The target is the bacterial large ribosomal subunit protein bL9.

Target sequence: MRIILLKDFENLGKSGEQVDVKDGYARNYLFPQNIALKANKTNLKRFEEQKQLLETRKNKTLKKSNELAEKLKSLSLTIPVKVGEEDKVFGSVTAQNIADQLVEKGYEIDKRQILLEEPIKALGIFDIPVKLHPKIETTVKLWVIKS

Starting minibinder sequence: GREELRRMIREVFRLARRALRLLRRLKRKHGSWTRRQKRHVRIIRRVITEVRKARREVESGREFNEEPVLEFLRIARRYLRQALREARAAQ

Computed backbone of the complex, before any changes:
């Protein structure tokens, strides 16, 4: 029986591949578990339509991430901090603080997307890496200023 | 608008260059910069880099969101005025 895989499955192949299997294996294992479909005209057409929808969605997400990356490259954030003697910073600037500032500016960025190795404890201008997509990373300027 | 942005770019450039000249004079007079002065020089050099980017964006003639750039320039102007006051007091 010819089948089409709905997901990557060890020993058979990747999602979207057509393979021949024993009828009993398909009917008693693969179909009940939604691992595969019978490769008939109806199912092949539906799978191709679903594949096109997923491809379109992926392309839209990638496009949106690229557009956001360009906007963030030109953006500059300002975070005021309190300082003591010799401009020693009290506390620190964290990924959460940076994410909050980005949200305040209208950008949907979670703190986990802010690739800050350790909190910032100094005044100055910093380049902050932000991950927008598995393949897209950008930087945002951050000015840590005296309040 | 665009005219305010051009004025701010010119003003921030002028302040930054003046601040650097004064800090360089202090280094020649005293032999070295203090830690605080070194930090000012680093920040001022970065401000100049950002102002050059802003000027290039303006000169391109393309539309862009000017408000983040103006906000940065206003903060830079305030900072540079303060850095100048400190440098003058150290002469």
């Amino acid at each position: 029986m010819r089948i089409i895989l709905l997901k990557d499955f060890e020993n058979l192949g990747k999602s979207g591949e057509q393979v021949d299997v024993k009828d009993g294996y398909a009917r008693n294992y693969l179909f009940p578990q939604n691992i595969a479909l019978k490769a008939n005209k109806t199912n092949l057409k539906r799978f191709e339509e679903q594949k096109q929808l997923l491809e379109t969605r992926k392309n839209k997400t990638l496009k949106k991430s690229n557009e956001l990356a360009e906007k963030l490259k030109s953006l500059s954030l300002t975070i005021p901090v309190k300082v003591g003697e010799e401009d020693k910073v009290f506390g620190s600037v964290t990924a959460q603080n940076i994410a909050d500032q980005l949200v305040e500016k209208g950008y949907e960025i979670d703190k986990r997307q802010i690739l800050l190795e350790e909190p910032i404890k100094a005044l100055g201008i910093f380049d902050i890496p932000v991950k927008l997509h598995p393949k897209i990373e950008t930087t945002v300027k951050l000015w840590v200023i005296k309040s | 608008g665009r005219e305010e942005l051009r004025r701010m770019i010119r003003e921030v450039f002028r302040l930054a260059r003046r601040a650097l000249r004064l800090l360089r004079r202090l280094k020649r007079k005293h032999g070295s910069w203090t830690r605080r002065q070194k930090r000012h020089v680093r920040i001022i050099r970065r401000v100049i880099t950002e102002v050059r980017k802003a000027r290039r964006e303006v000169e391109s003639g393309r539309e862009f969101n000017e408000e983040p750039v103006l906000e940065f320039l206003r903060i830079a102007r305030r900072y540079l005025r303060q850095a100048l006051r400190e440098a003058r007091a150290a002469q």

Every structure and every effect on binding described here is a computer prediction, not a measurement.

Is I43A+R46E predicted to bind more strongly or more weakly than the starting design? Both positions lie in binder helix 2, where I43 rests against target G124 and W143, while R46 touches target I125 and K141 and forms a salt bridge with D127.

Much more weakly, so the starting design remains the incumbent, the best design so far. The variant cannot be placed reliably on the target. Alanine probably leaves a gap, and glutamate would face the like charge of target D127, but this pair does not separate the two effects.

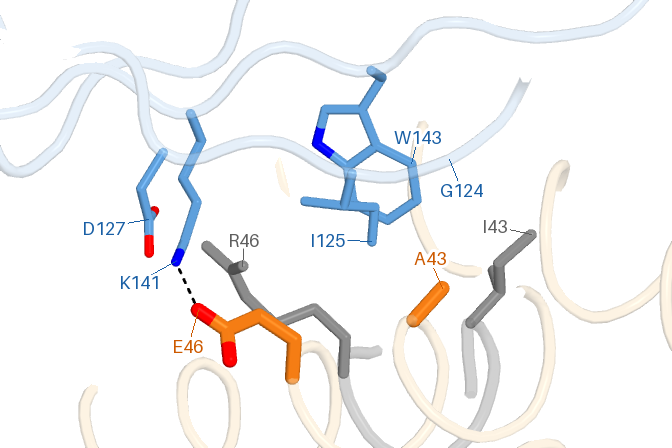
I43A+R46E near target G124, I125, D127, K141 and W143, with old side chains in gray, new ones in orange and target residues in blue. Each close-up shows one of several predicted models, with close polar atoms joined by dashes; the text counts only contacts that most of the models share.

Should A76L increase binding, decrease it or leave it unchanged? The binder's A76, in helix 3, sits against target W143.

A large decrease is predicted, and no dependable bound structure emerges. The likely reason is crowding: alanine lets the helix come close to the tryptophan ring, where there may be no room for leucine.

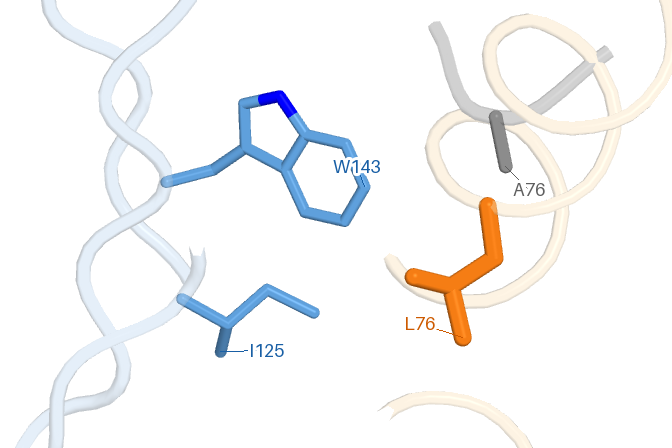
A76L beside target I125 and W143.

Gain, loss or no change from R46K, which replaces the binder arginine that touches target I125 and K141 and pairs with D127?

A predicted loss. Lysine keeps the contact with target I125 and the salt bridge to D127 but no longer touches K141, and binder E50 now lies near the negative charge of target D127. Positive charge alone seems insufficient, perhaps because arginine's broad, flat tip offers more packing surface and more ways to form hydrogen bonds.

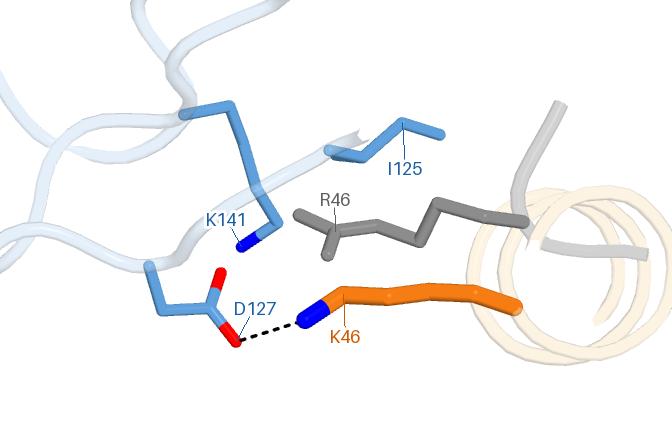
R46K with target I125, D127 and K141.

Is R46P+E71A a stronger or weaker binder than the incumbent? Binder R46 bridges to target D127 beside I125 and K141, and binder E71, in helix 3, bridges to target K105.

Far weaker by prediction, with no trustworthy placement on the target. Neither new side chain can form a salt bridge, and proline, which lacks a backbone amide hydrogen, may also distort helix 2. The share due to each substitution is unknown.

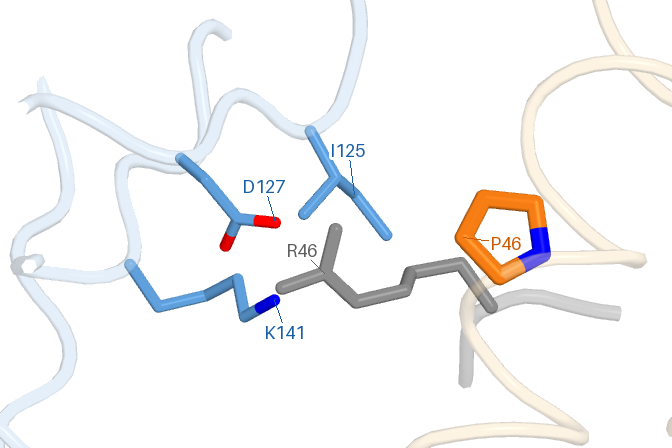
The R46P substitution near target I125, D127 and K141.

Is binding increased, decreased or unchanged by R46A+F72A? Binder R46 meets target I125, D127 and K141, while binder F72, in helix 3, lies against target S76, I125 and W143.

Computed binding is sharply decreased, and the arrangement of the complex becomes uncertain. Cutting both large side chains back to methyl groups probably strips contact surface from both helices at once.

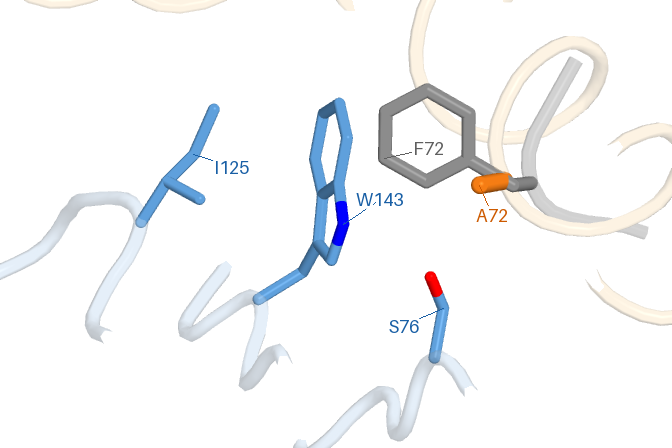
The F72A substitution near target S76, I125 and W143.

Does E50Q bring a gain, a loss or no change? The binder's E50, in helix 2, lies along target K141 and forms a salt bridge with it.

A large predicted loss, leaving no reliable bound structure to inspect. Glutamine is almost the same size as glutamate but neutral, which suggests that the negative charge opposite target K141 matters.

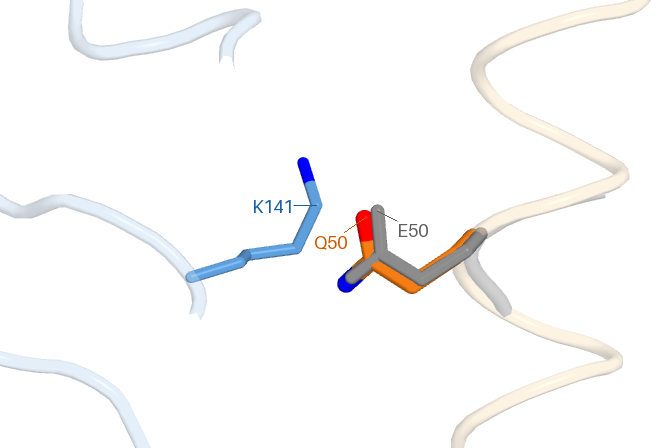
E50Q near target K141, with the variant laid onto the earlier design's pose.

Does R39K make a stronger or weaker binder? R39, in binder helix 2, forms a salt bridge with target D87.

Weaker, according to the prediction. Lysine only grazes target E86 and D87, and the salt bridge is gone. The charge is the same, so arginine's longer reach and forked tip are plausibly what engage this acidic patch.

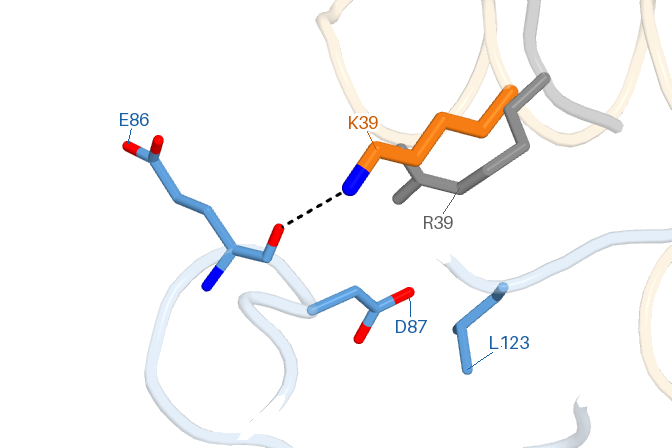
R39K with target E86, D87 and L123.

Would R39N+A76L raise binding, lower it or leave it alone? In the incumbent, R39 pairs with target D87 and A76 touches target W143.

It is expected to lower binding greatly, and the variant finds no convincing position on the target. Asparagine cannot keep the salt bridge, but A76L already causes a large predicted loss alone, so this result says little about R39N.

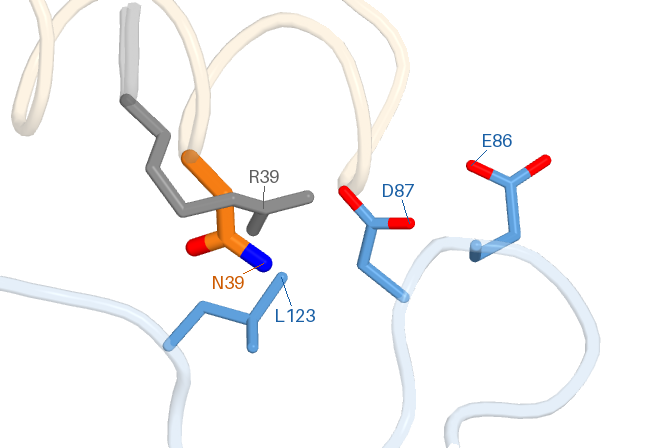
The R39N substitution near target E86, D87 and L123.

Gain, loss or no change from R46L+F72Y? Binder R46 contacts target I125, D127 and K141, and the ring of binder F72 meets target S76, I125 and W143.

A heavy computed loss, with the bound structure left in doubt. Leucine offers nonpolar surface but no charge for target D127, and tyrosine adds a hydroxyl that may be awkward to bury. Either or both could be responsible.

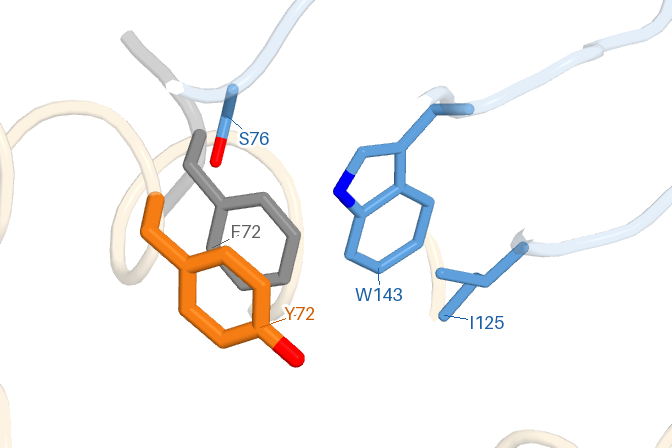
The F72Y substitution beside target S76, I125 and W143.

Is the F72L variant stronger or weaker than the incumbent, whose phenylalanine touches target S76, I125 and W143?

It is predicted to be weaker. Leucine makes only faint contact with target S76 and K141 and loses the packing against I125 and W143. Being hydrophobic is apparently not enough here, and the site seems to need the reach and flat face of the phenyl ring.

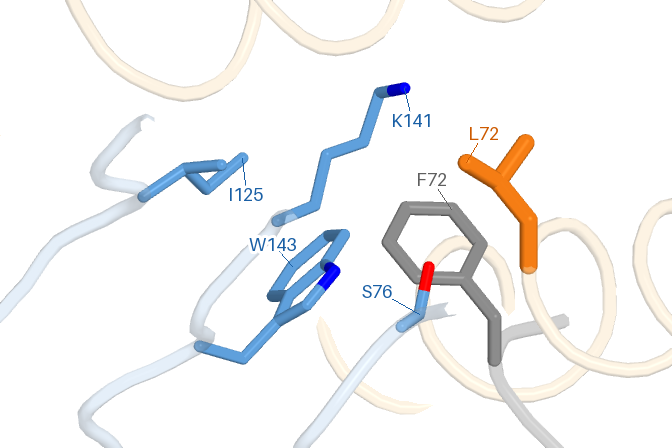
F72L with target S76, I125, K141 and W143.

Is binding increased, decreased or unchanged with F72Q+I75V? Both sit in binder helix 3, with F72 against target S76, I125 and W143, and I75 against target T78 and W143.

Modelled binding is greatly decreased, and no clear docking arrangement appears. Glutamine puts a polar amide where a nonpolar ring was, a plausible cause given F72L, although this variant cannot show what the valine contributes.

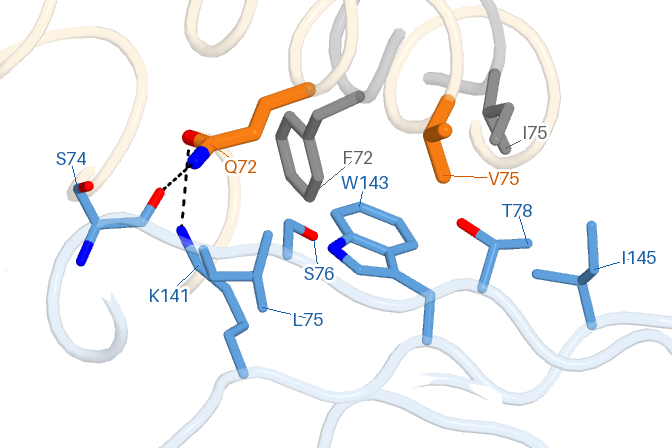
F72Q+I75V among target residues including S76, T78, K141 and W143.

Is E71H+A76L a gain, a loss or neither? Binder E71 pairs with target K105, and binder A76 lies against target W143.

A large predicted loss, again without a credible complex. Every variant carrying A76L has fared this way, consistent with crowding at the tryptophan. Any cost of giving up the glutamate's salt bridge is hidden behind that effect.

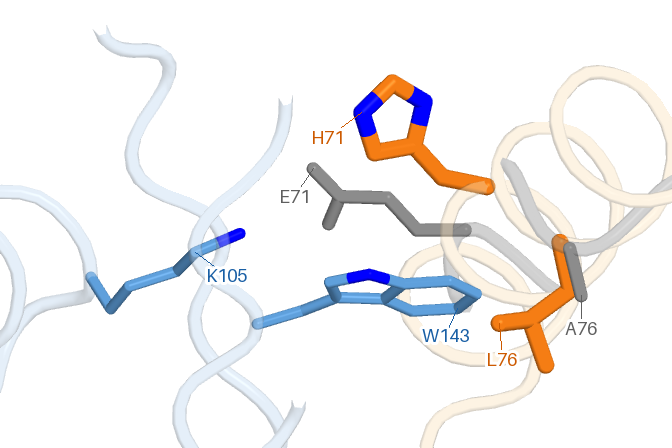
E71H+A76L near target K105 and W143, with the variant laid onto the earlier design's pose.

Does I75V alone give a stronger or weaker binder? The binder's isoleucine touches target T78 and W143.

Stronger by prediction, and this variant becomes the incumbent. Valine, smaller by one carbon, still touches both target residues, so the contacts do not explain the improvement. The result does point to glutamine as the source of the trouble in F72Q+I75V.

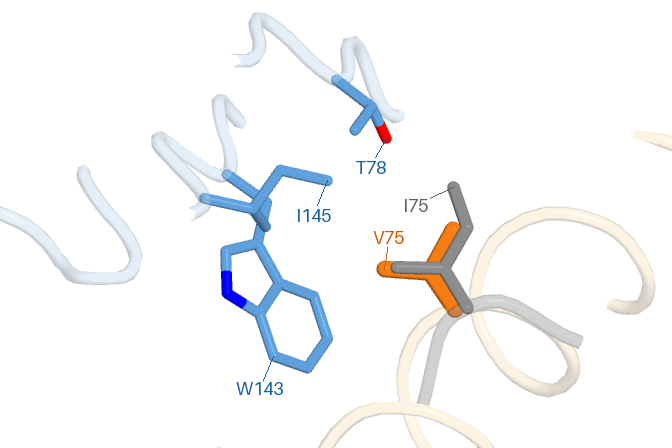
I75V with target T78, W143 and I145.

With I75V carried forward, does R46E increase binding, decrease it or leave it unchanged? In this incumbent, R46 rests on target I125 and bridges to D127.

Predicted binding falls steeply, and the binder has no well-defined position on the target. This time the charge reversal is the only substitution. It probably turns attraction to target D127 into repulsion, and it fits the pattern that no replacement tried has matched arginine.

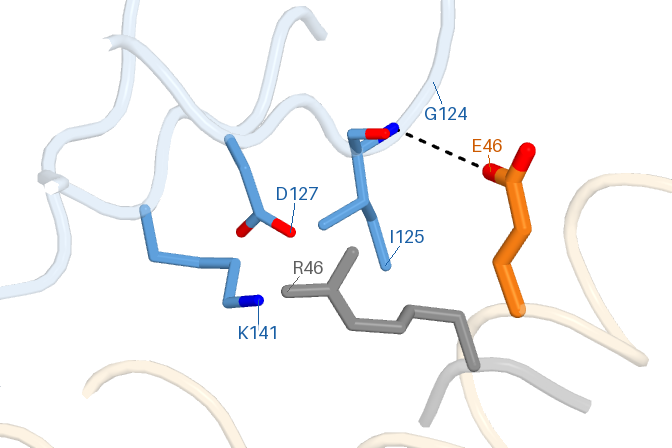
R46E near target G124, I125, D127 and K141.

Is P68N+V75I stronger or weaker than the incumbent? P68, early in binder helix 3, only brushes target S74 and L75, while binder V75 touches target T78 and W143.

Stronger in the prediction, making it the new incumbent. Binder N68 forms hydrogen bonds to the backbone of target K71 and K73 and packs against target S74 and L75, and the restored binder I75 touches target W143. Elsewhere, binder N65 gains a hydrogen bond to the backbone of target E70, and binder I43 reaches target I125. Some contacts disappear: binder V47 with target W143, binder E71 with target K105, and binder F72 with target S76.

Because V75I undoes the earlier substitution, this variant differs from the start only by P68N, which therefore earns the credit for its advantage over the start. Target K71 and K73 lie where a helix ends and a loop begins, and backbone groups in such places often lack partners. Asparagine's amide can supply hydrogen bonds that proline's ring cannot, which probably explains the gain.

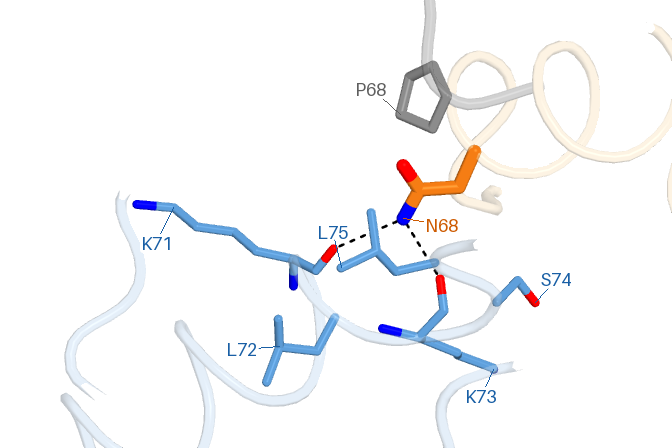
The P68N substitution with target K71, L72, K73, S74 and L75.

With P68N carried forward, is binding increased, decreased or unchanged by E50Y? Binder E50 still lies against target K141 and forms a salt bridge with it.

Computed binding is decreased, and the incumbent stays. Tyrosine keeps the packing against target K141 but loses the salt bridge, and binder R46 now sits close to that lysine's like charge. Together with E50Q, this suggests that the glutamate's charge is what counts, both pairing with the lysine and perhaps offsetting the nearby arginine.

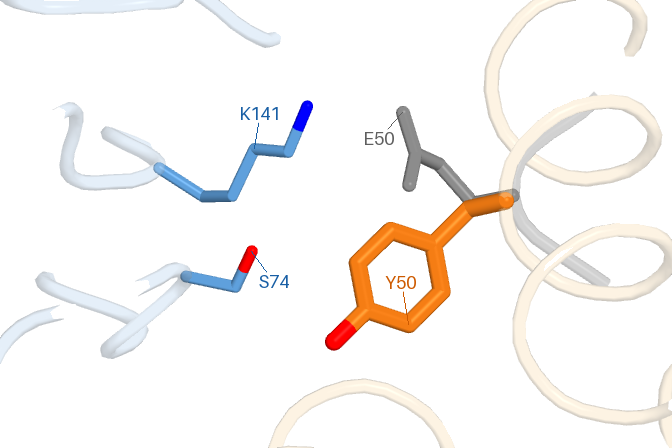
E50Y with target S74 and K141.

Which design comes out best overall?

The starting design with the single substitution P68N. It is predicted to bind far better than the start, and its interface is modelled with confidence.

Final sequence: GREELRRMIREVFRLARRALRLLRRLKRKHGSWTRRQKRHVRIIRRVITEVRKARREVESGREFNEENVLEFLRIARRYLRQALREARAAQ

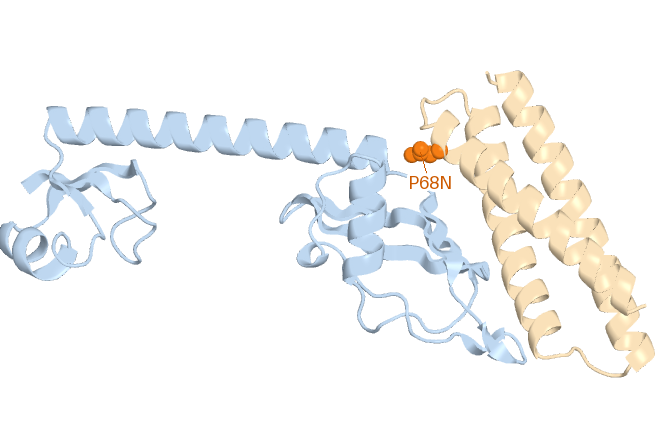
The whole final complex, with the target in pale blue, the binder in pale orange and the side chain introduced by P68N as orange spheres.

What does this target want from a binder?

The predictions favor a close nonpolar fit around target W143, supplied by F72, I75, A76 and Y79 of binder helix 3, with binder I43 covering target G124 and I125 nearby. Among the residues tried, binder position 72 does best with phenylalanine and position 76 with the small alanine. Position 75 accepts isoleucine or valine. Valine is favored in the starting design but is untested alongside N68.

Along binder helix 2, they favor matched charges: arginine at 39 for target D87, which binder R36 also engages, arginine at 46 for target D127, and glutamate at 50 for target K141. At binder position 68 they favor asparagine, which joins binder N65 in hydrogen bonding to the target backbone around E70 to K73.

The changes to avoid, by these predictions, are added bulk at binder position 76, loss of the ring at 72, a neutral residue at 50 and a reversed charge at 46. Even lysine in place of arginine, at either 39 or 46, is expected to weaken binding.